Engineer: The target is a type II toxin-antitoxin system RelE/ParE family toxin, with the sequence: MYRVEVKPSVWKDLRRLPAGMVARIRRWIDSLASNPFPNQCVKLSNAERLWRIRVGDYRIVYEVDTAARLVIVYYVRHRREVYRGI

The starting minibinder is: QSLAEEYKELAEEAVKSGDVRQMKVVLAKLREDLEEGFKKGRGALLPREEFEELREMMKDFIKNAKKTEKATPELIEDMKELLRFIEEIIASQ

Folding the sequences together gives this model.
Amino acid sequence: MYRVEVKPSVWKDLRRLPAGMVARIRRWIDSLASNPFPNQCVKLSNAERLWRIRVGDYRIVYEVDTAARLVIVYYVRHRREVYRGI
Amino acid sequence: QSLAEEYKELAEEAVKSGDVRQMKVVLAKLREDLEEGFKKGRGALLPREEFEELREMMKDFIKNAKKTEKATPELIEDMKELLRFIEEIIASQ
């Protein structure tokens, strides 16, 4: 089991979201304790130990320290289009 | 909320934390967002104005990071590299 720490700003972020989405994101965050690398996780390029999970239109950005068995959740933010959509 | 507004919030929170790692996480996240747009084969990412706002946000991020006792030369150089990348995007438009 991994210890999961959540940055205080994440709880503030969650208050801005619809309740159904909050419940989904909380379930994903809780599940990281038993499996920090679910099939849908993606490693951030050019960053050590950083990962993201997409949940609907949101992304959870987290760090995994396998030696310390620690997960740190940094951000839950809306996926932004950086390119002009079609 | 624009991308520039989002990253201004993230940068301000990271600086307030005084945590170099959290500042590096913001840089990695922004770089991935910018690079993801390029991978999808689009040349015009955002309106030029949005990139100009990102440039100004990064200048402020560097300035505020330098005021912390924990900012390392490596962190500042990483920030400057990302700033130069944004400036190159602006110049290409």

Analyst: All structures and outcomes here are computed predictions; no binding has been measured.

Engineer: What happens with E9D and K40I in the binder?

Analyst: E9, in helix 1, forms salt bridges with target R16 and R77, while K40, in helix 2, sits near the like charge of target R79. The pair is predicted to destabilize the complex, so the starting sequence remains the working design. The variant has no reliable placement on the target. The shorter aspartate may reach the arginines less well, but the two changes cannot be judged separately.

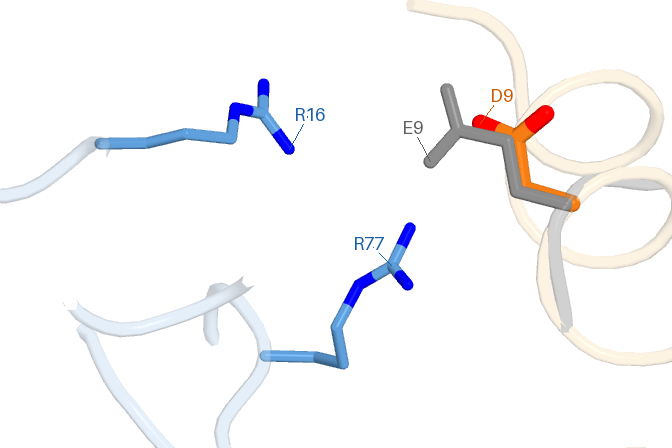
E9D is shown with target R16 and R77, with the old side chain gray, the new one orange and target residues blue. Only one of the repeated predictions is pictured each time, with dashes for its possible hydrogen bonds; the text goes by what most predictions agree on, which may be fewer bonds.

Engineer: What about L10M, also in helix 1?

Analyst: L10 rests against target Y75 and R77. Methionine is predicted to stabilize the complex greatly, and it enters the working design. It touches the same two residues, while binder L3 gains contact with target V82 and binder Q22 forms a hydrogen bond to target Y75. Its longer, more flexible side chain probably fits the tyrosine ring and the arginine's hydrocarbon stem better than branched leucine does.

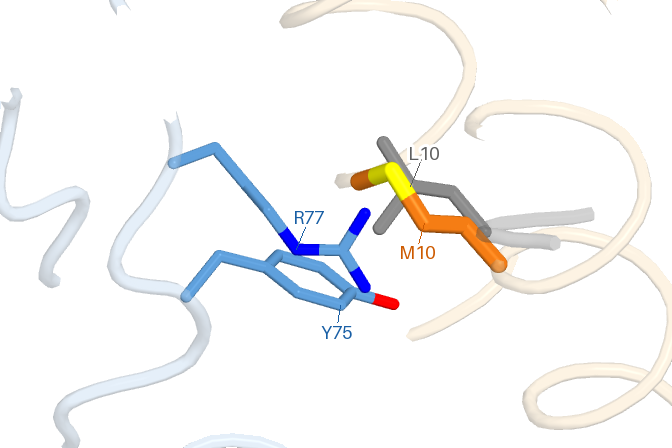
L10M is shown with target Y75 and R77.

Engineer: How does V25A fare?

Analyst: V25, in helix 2, lies against L50, Y74 and Y75 on the target's strands. This change is predicted to destabilize the complex, so valine stays. Alanine still meets L50 and Y74 but misses Y75. Binder R21 also loses its bonds to target E48 and E63, moving against target I72 and near the positive K7. Trimming valine likely leaves this hydrophobic patch underfilled.

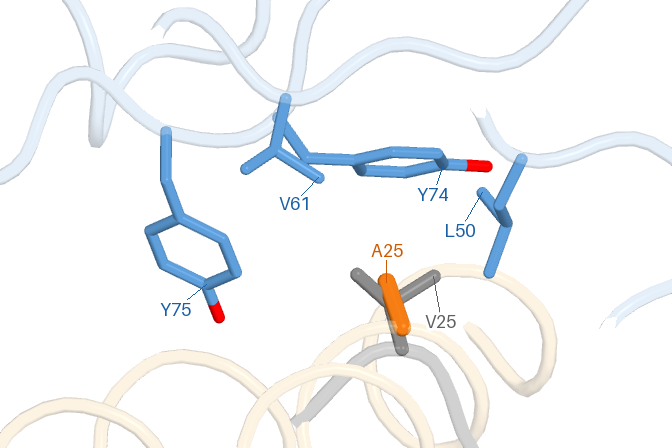
V25A appears beside target L50, V61, Y74 and Y75.

Engineer: And L34K, farther along that helix?

Analyst: L34 contacts target V82 in the working design. Lysine is predicted to destabilize the complex severely and is not kept. No dependable binding arrangement emerges. A plausible reason is the cost of placing a charge in nonpolar surroundings, which could disturb either the interface or the binder's own fold.

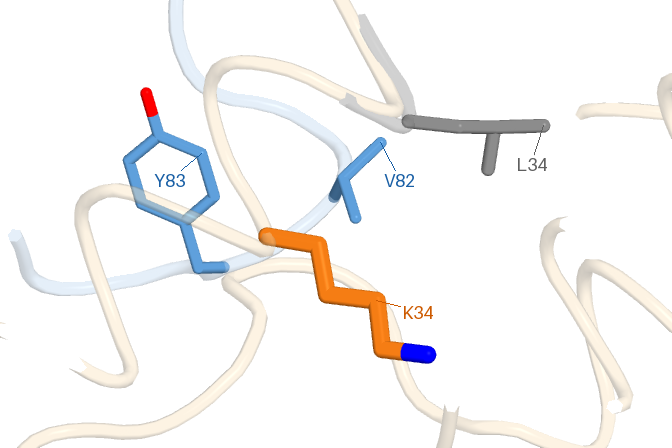
The L34K variant is laid onto the earlier design's pose, with target V82 and Y83.

Engineer: What does R21K do?

Analyst: R21, in helix 2, hydrogen-bonds to the backbone of target E48 and forms a salt bridge with target E63, despite the target's positive R49 nearby. The prediction is a less stable complex, so arginine remains. Lysine keeps the salt bridge and stays near R49 but loses the backbone bond; elsewhere, binder E36 pairs with target R52. Arginine's broad guanidinium group seems better able to serve two partners at once.

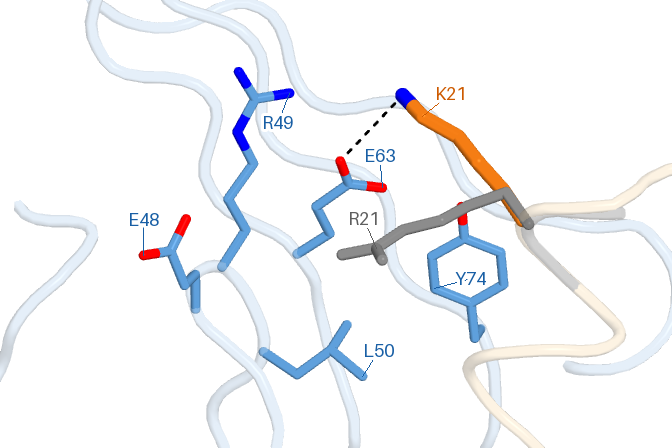
R21K is shown among target E48, R49, L50, E63 and Y74.

Engineer: Suppose helix 1 takes E6Q and M10H together.

Analyst: E6 lies against target R77 and forms a salt bridge with it, and M10 touches target Y75 and R77. Together the changes are predicted to destabilize the complex strongly, and both are dropped. The variant's position is too uncertain to assign contacts. Glutamine removes a complementary charge, and histidine puts a rigid, polar ring in place of a flexible, nonpolar chain; either could be responsible.

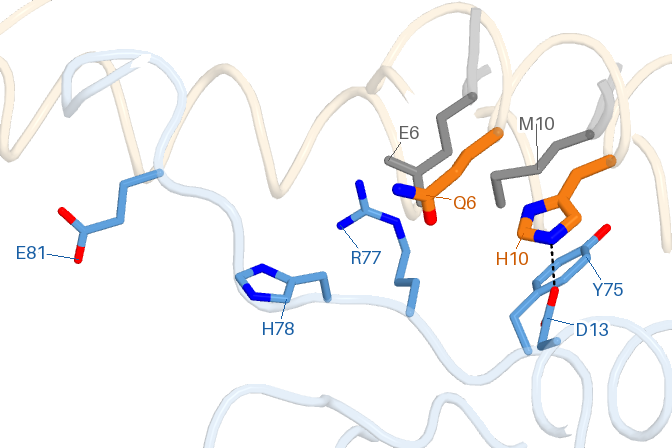
M10H and E6Q appear with target D13, Y75, R77, H78 and E81.

Engineer: How about E13M?

Analyst: E13, in helix 1, only grazes target S9, K12 and Y75. Predicted stability is about the same, and the working design keeps glutamate. Methionine settles against S9 and K12, and binder Q22 gains a hydrogen bond to S9, but binder L3 loses target V82. These gains and losses may roughly cancel.

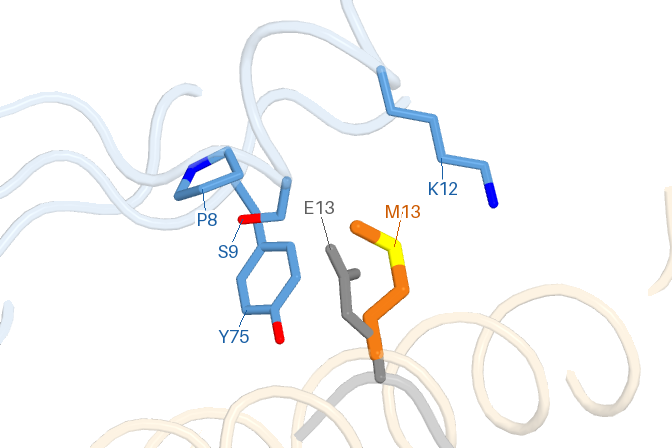
E13M is shown with target P8, S9, K12 and Y75.

Engineer: What comes of R42M with L46I?

Analyst: Both sit in a binder loop, where R42 currently has no consistent partner on the target and L46 touches target V82. A large destabilization of the complex is predicted, so neither is adopted. The variant cannot be placed with confidence, and the contacts offer little explanation. The changes might reshape the loop, but their separate effects are unknown.

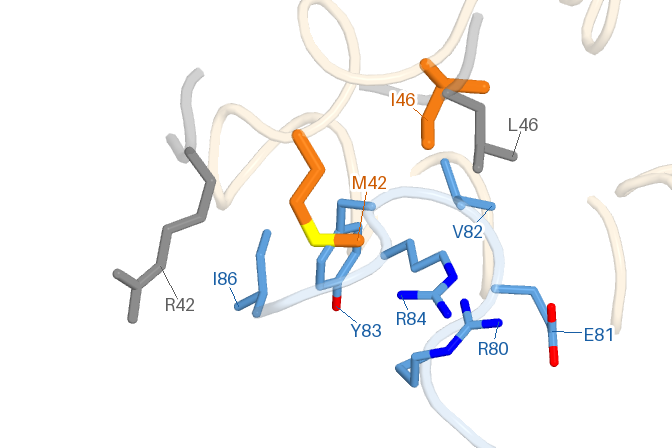
The variant with R42M and L46I is laid onto the earlier design's pose, with target R80, E81, V82, Y83, R84 and I86.

Engineer: What about Q22V and G37I, both in helix 2?

Analyst: Q22 rests on target Y74 and hydrogen-bonds to target Y75, while G37 just brushes target Y83. This variant is predicted to stabilize the complex, and both changes join M10 in the working design. V22 keeps the Y74 contact without the hydrogen bond, and I37 has no persistent target contact. Binder K40 gains a salt bridge to target E81, while binder L3 and L46 lose target V82. Valine may suit the aromatic surface, or replacing glycine may steady the helix; neither can take the credit alone.

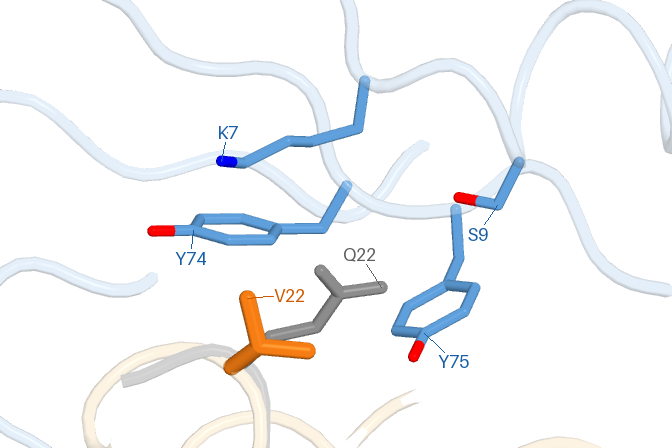
Q22V appears beside target K7, S9, Y74 and Y75.

Engineer: How does V25A behave in this background?

Analyst: V25 still touches target L50, Y74 and Y75. Here alanine is predicted to destabilize the complex sharply, so valine is retained. There is no trustworthy pose to inspect, but both alanine variants suggest that this patch needs more nonpolar bulk than a methyl group provides.

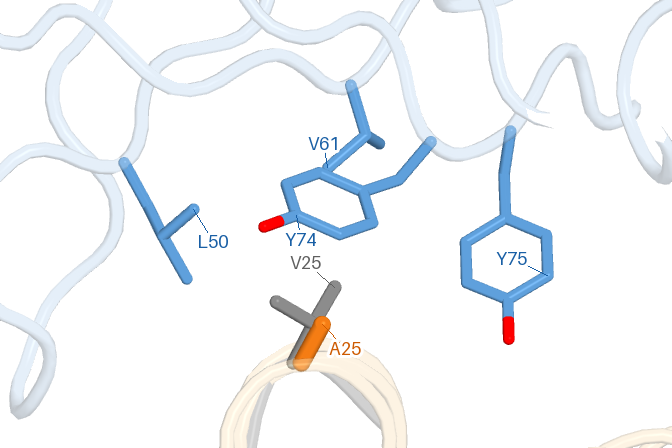
The V25A variant is laid onto the earlier design's pose, with target L50, V61, Y74 and Y75.

Engineer: And K29M?

Analyst: K29, in helix 2, lies against target V61 and R77. The change is predicted to stabilize the complex and is carried forward. Methionine keeps both contacts and adds target Y75. Target R59 gains a hydrogen bond from binder Y7 and salt bridges with binder E32 and D33, while losing its bridge to binder E36. Methionine probably preserves lysine's reach without holding a positive charge beside a valine and an arginine.

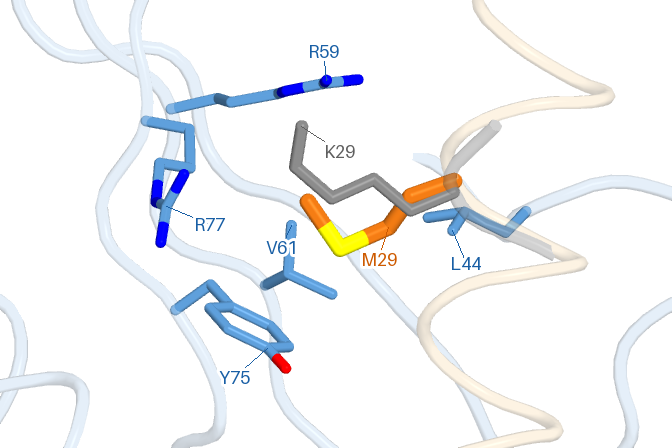
K29M is shown among target L44, R59, V61, Y75 and R77.

Engineer: What is the effect of L3M?

Analyst: L3, early in helix 1, leans on target R80. The complex is predicted to be about as stable as before, so leucine stays. Methionine makes the same contact, while binder E36 pairs with target R54 and binder R42 meets target Y83. Those additions bring no clear benefit, and either nonpolar side chain seems adequate beside R80.

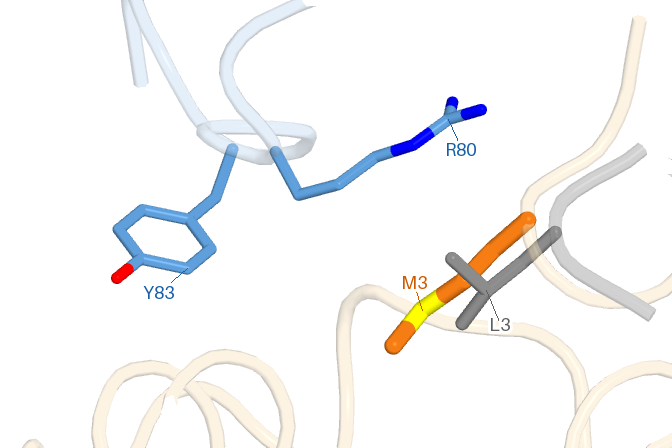
L3M appears with target R80 and Y83.

Engineer: What if R21N is combined with V25Y?

Analyst: R21 bonds to the target's E48 backbone and E63 side chain, and V25 covers target L50, Y74 and Y75. The combination is predicted to destabilize the complex greatly, leaving the working design as it is. No reliable pose is found. Asparagine lacks arginine's reach and charge, and tyrosine may crowd the space valine fills, though this variant cannot separate those explanations.

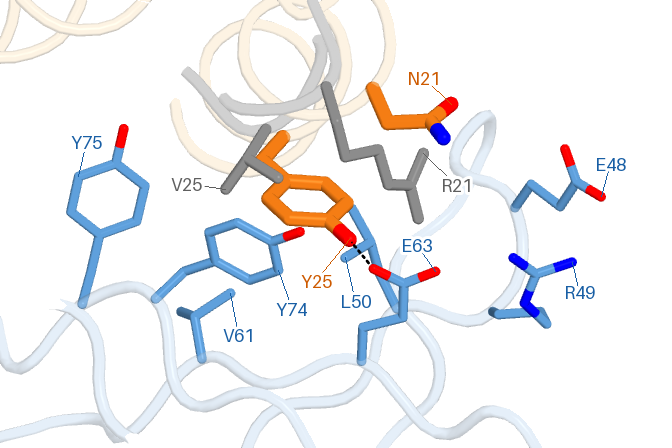
V25Y and R21N are shown with target E48, R49, L50, V61, E63, Y74 and Y75.

Engineer: How does E13I turn out?

Analyst: E13 now forms a salt bridge with target K12. Isoleucine is predicted to destabilize the complex severely, so glutamate remains. I13 makes no lasting target contact, although binder E9 gains a bridge to target R77. Lost charge may be only part of the reason, since methionine is tolerated in the earlier background, where the K12 bridge is absent. Methionine can reach along K12, whereas the shorter, beta-branched isoleucine may offer no substitute contact and suit the helix less well.

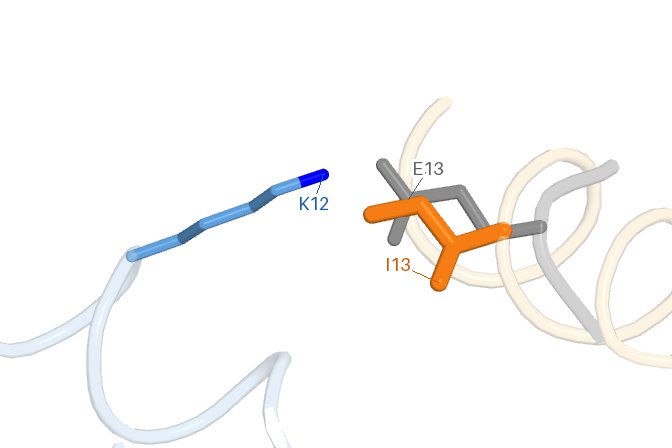
E13I is shown beside target K12.

Engineer: What about M10D with V26F?

Analyst: M10 contacts target Y75 and R77, and V26 meets the same tyrosine from helix 2. The prediction is a far less stable complex, and neither change is kept. D10 forms a salt bridge with R77, and both new residues touch Y75. However, binder E6 loses its bridge to R77, binder Y7 its hydrogen bond to target R59, and binder M29 its contact with target V61. Aspartate may compete with E6 and be costly to bury, or phenylalanine's bulk may displace its neighbours.

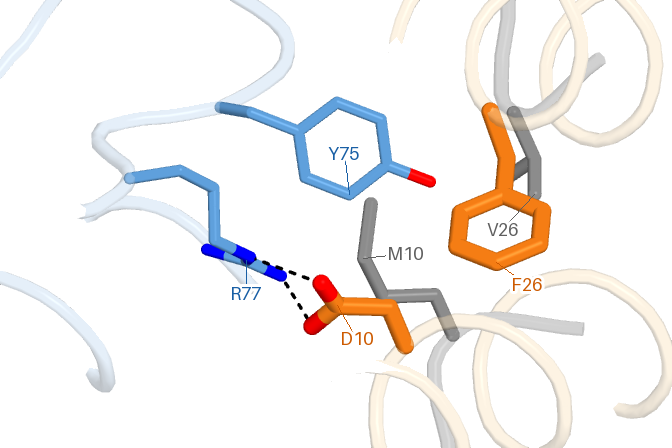
M10D and V26F appear with target Y75 and R77.

Engineer: And V22Q together with L45N?

Analyst: V22 rests on target Y74, and L45, in a binder loop, only skims target I86. Predicted stability is essentially unchanged, so the working design stands. Q22 touches target Y74 and Y75 and hydrogen-bonds to the latter, N45 has no regular target partner, and binder E9 gains a bridge to target R77. Both glutamine and valine appear workable at position 22, although L45N could mask a difference.

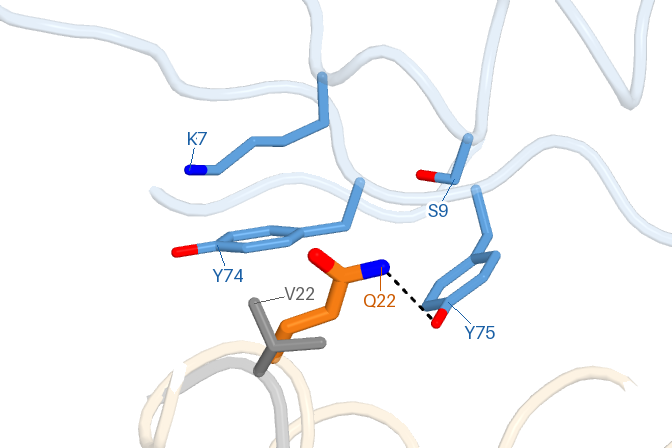
V22Q is shown with target K7, S9, Y74 and Y75.

Engineer: Which design ranks best overall?

Analyst: The one carrying L10M, Q22V, K29M and G37I, which together are predicted to stabilize the complex greatly relative to the start. Its interface is modelled with confidence, and its sequence is: QSLAEEYKEMAEEAVKSGDVRVMKVVLAMLREDLEEIFKKGRGALLPREEFEELREMMKDFIKNAKKTEKATPELIEDMKELLRFIEEIIASQ

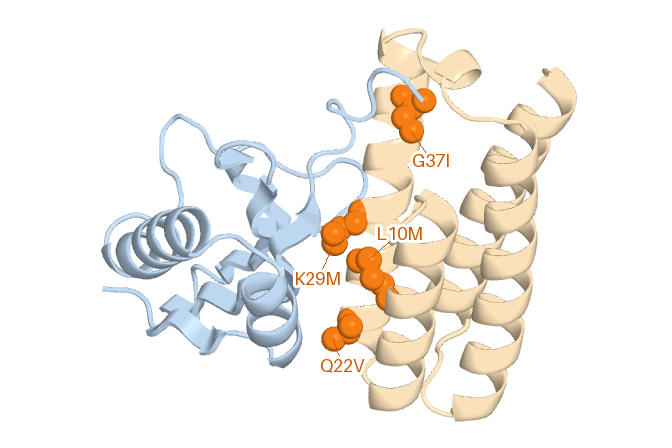
The whole final complex is shown with the target pale blue, the binder pale orange and the side chains that differ from the start as orange spheres.

Engineer: What does this target want from a binder?

Analyst: The predictions favor well-fitted nonpolar side chains over the target's strand residues L50, V61, Y74 and Y75 and the stem of R77. On the binder, that means flexible methionines at 10 and 29, each supported by a single change, and valine at 25, with V26 alongside. Positions 3 and 22 appear more tolerant.

Around that patch, they favor complementary charges. Binder R21 reaches both target E63 and the E48 backbone. Binder E6, E32 and D33 meet the target's cluster of R52, R59, R77 and R80, while binder E13, D19 and K40 pair with target K12, K7 and E81, respectively. Most of these pairings are seen in the model without being tested individually.

The predictions argue against alanine at binder position 25, lysine at 21 or 34, and isoleucine at 13. With less certainty, because the changes come in pairs, they also disfavor polar residues at 10, large aromatics at 25 or 26, and the combinations E9D with K40I and R42M with L46I.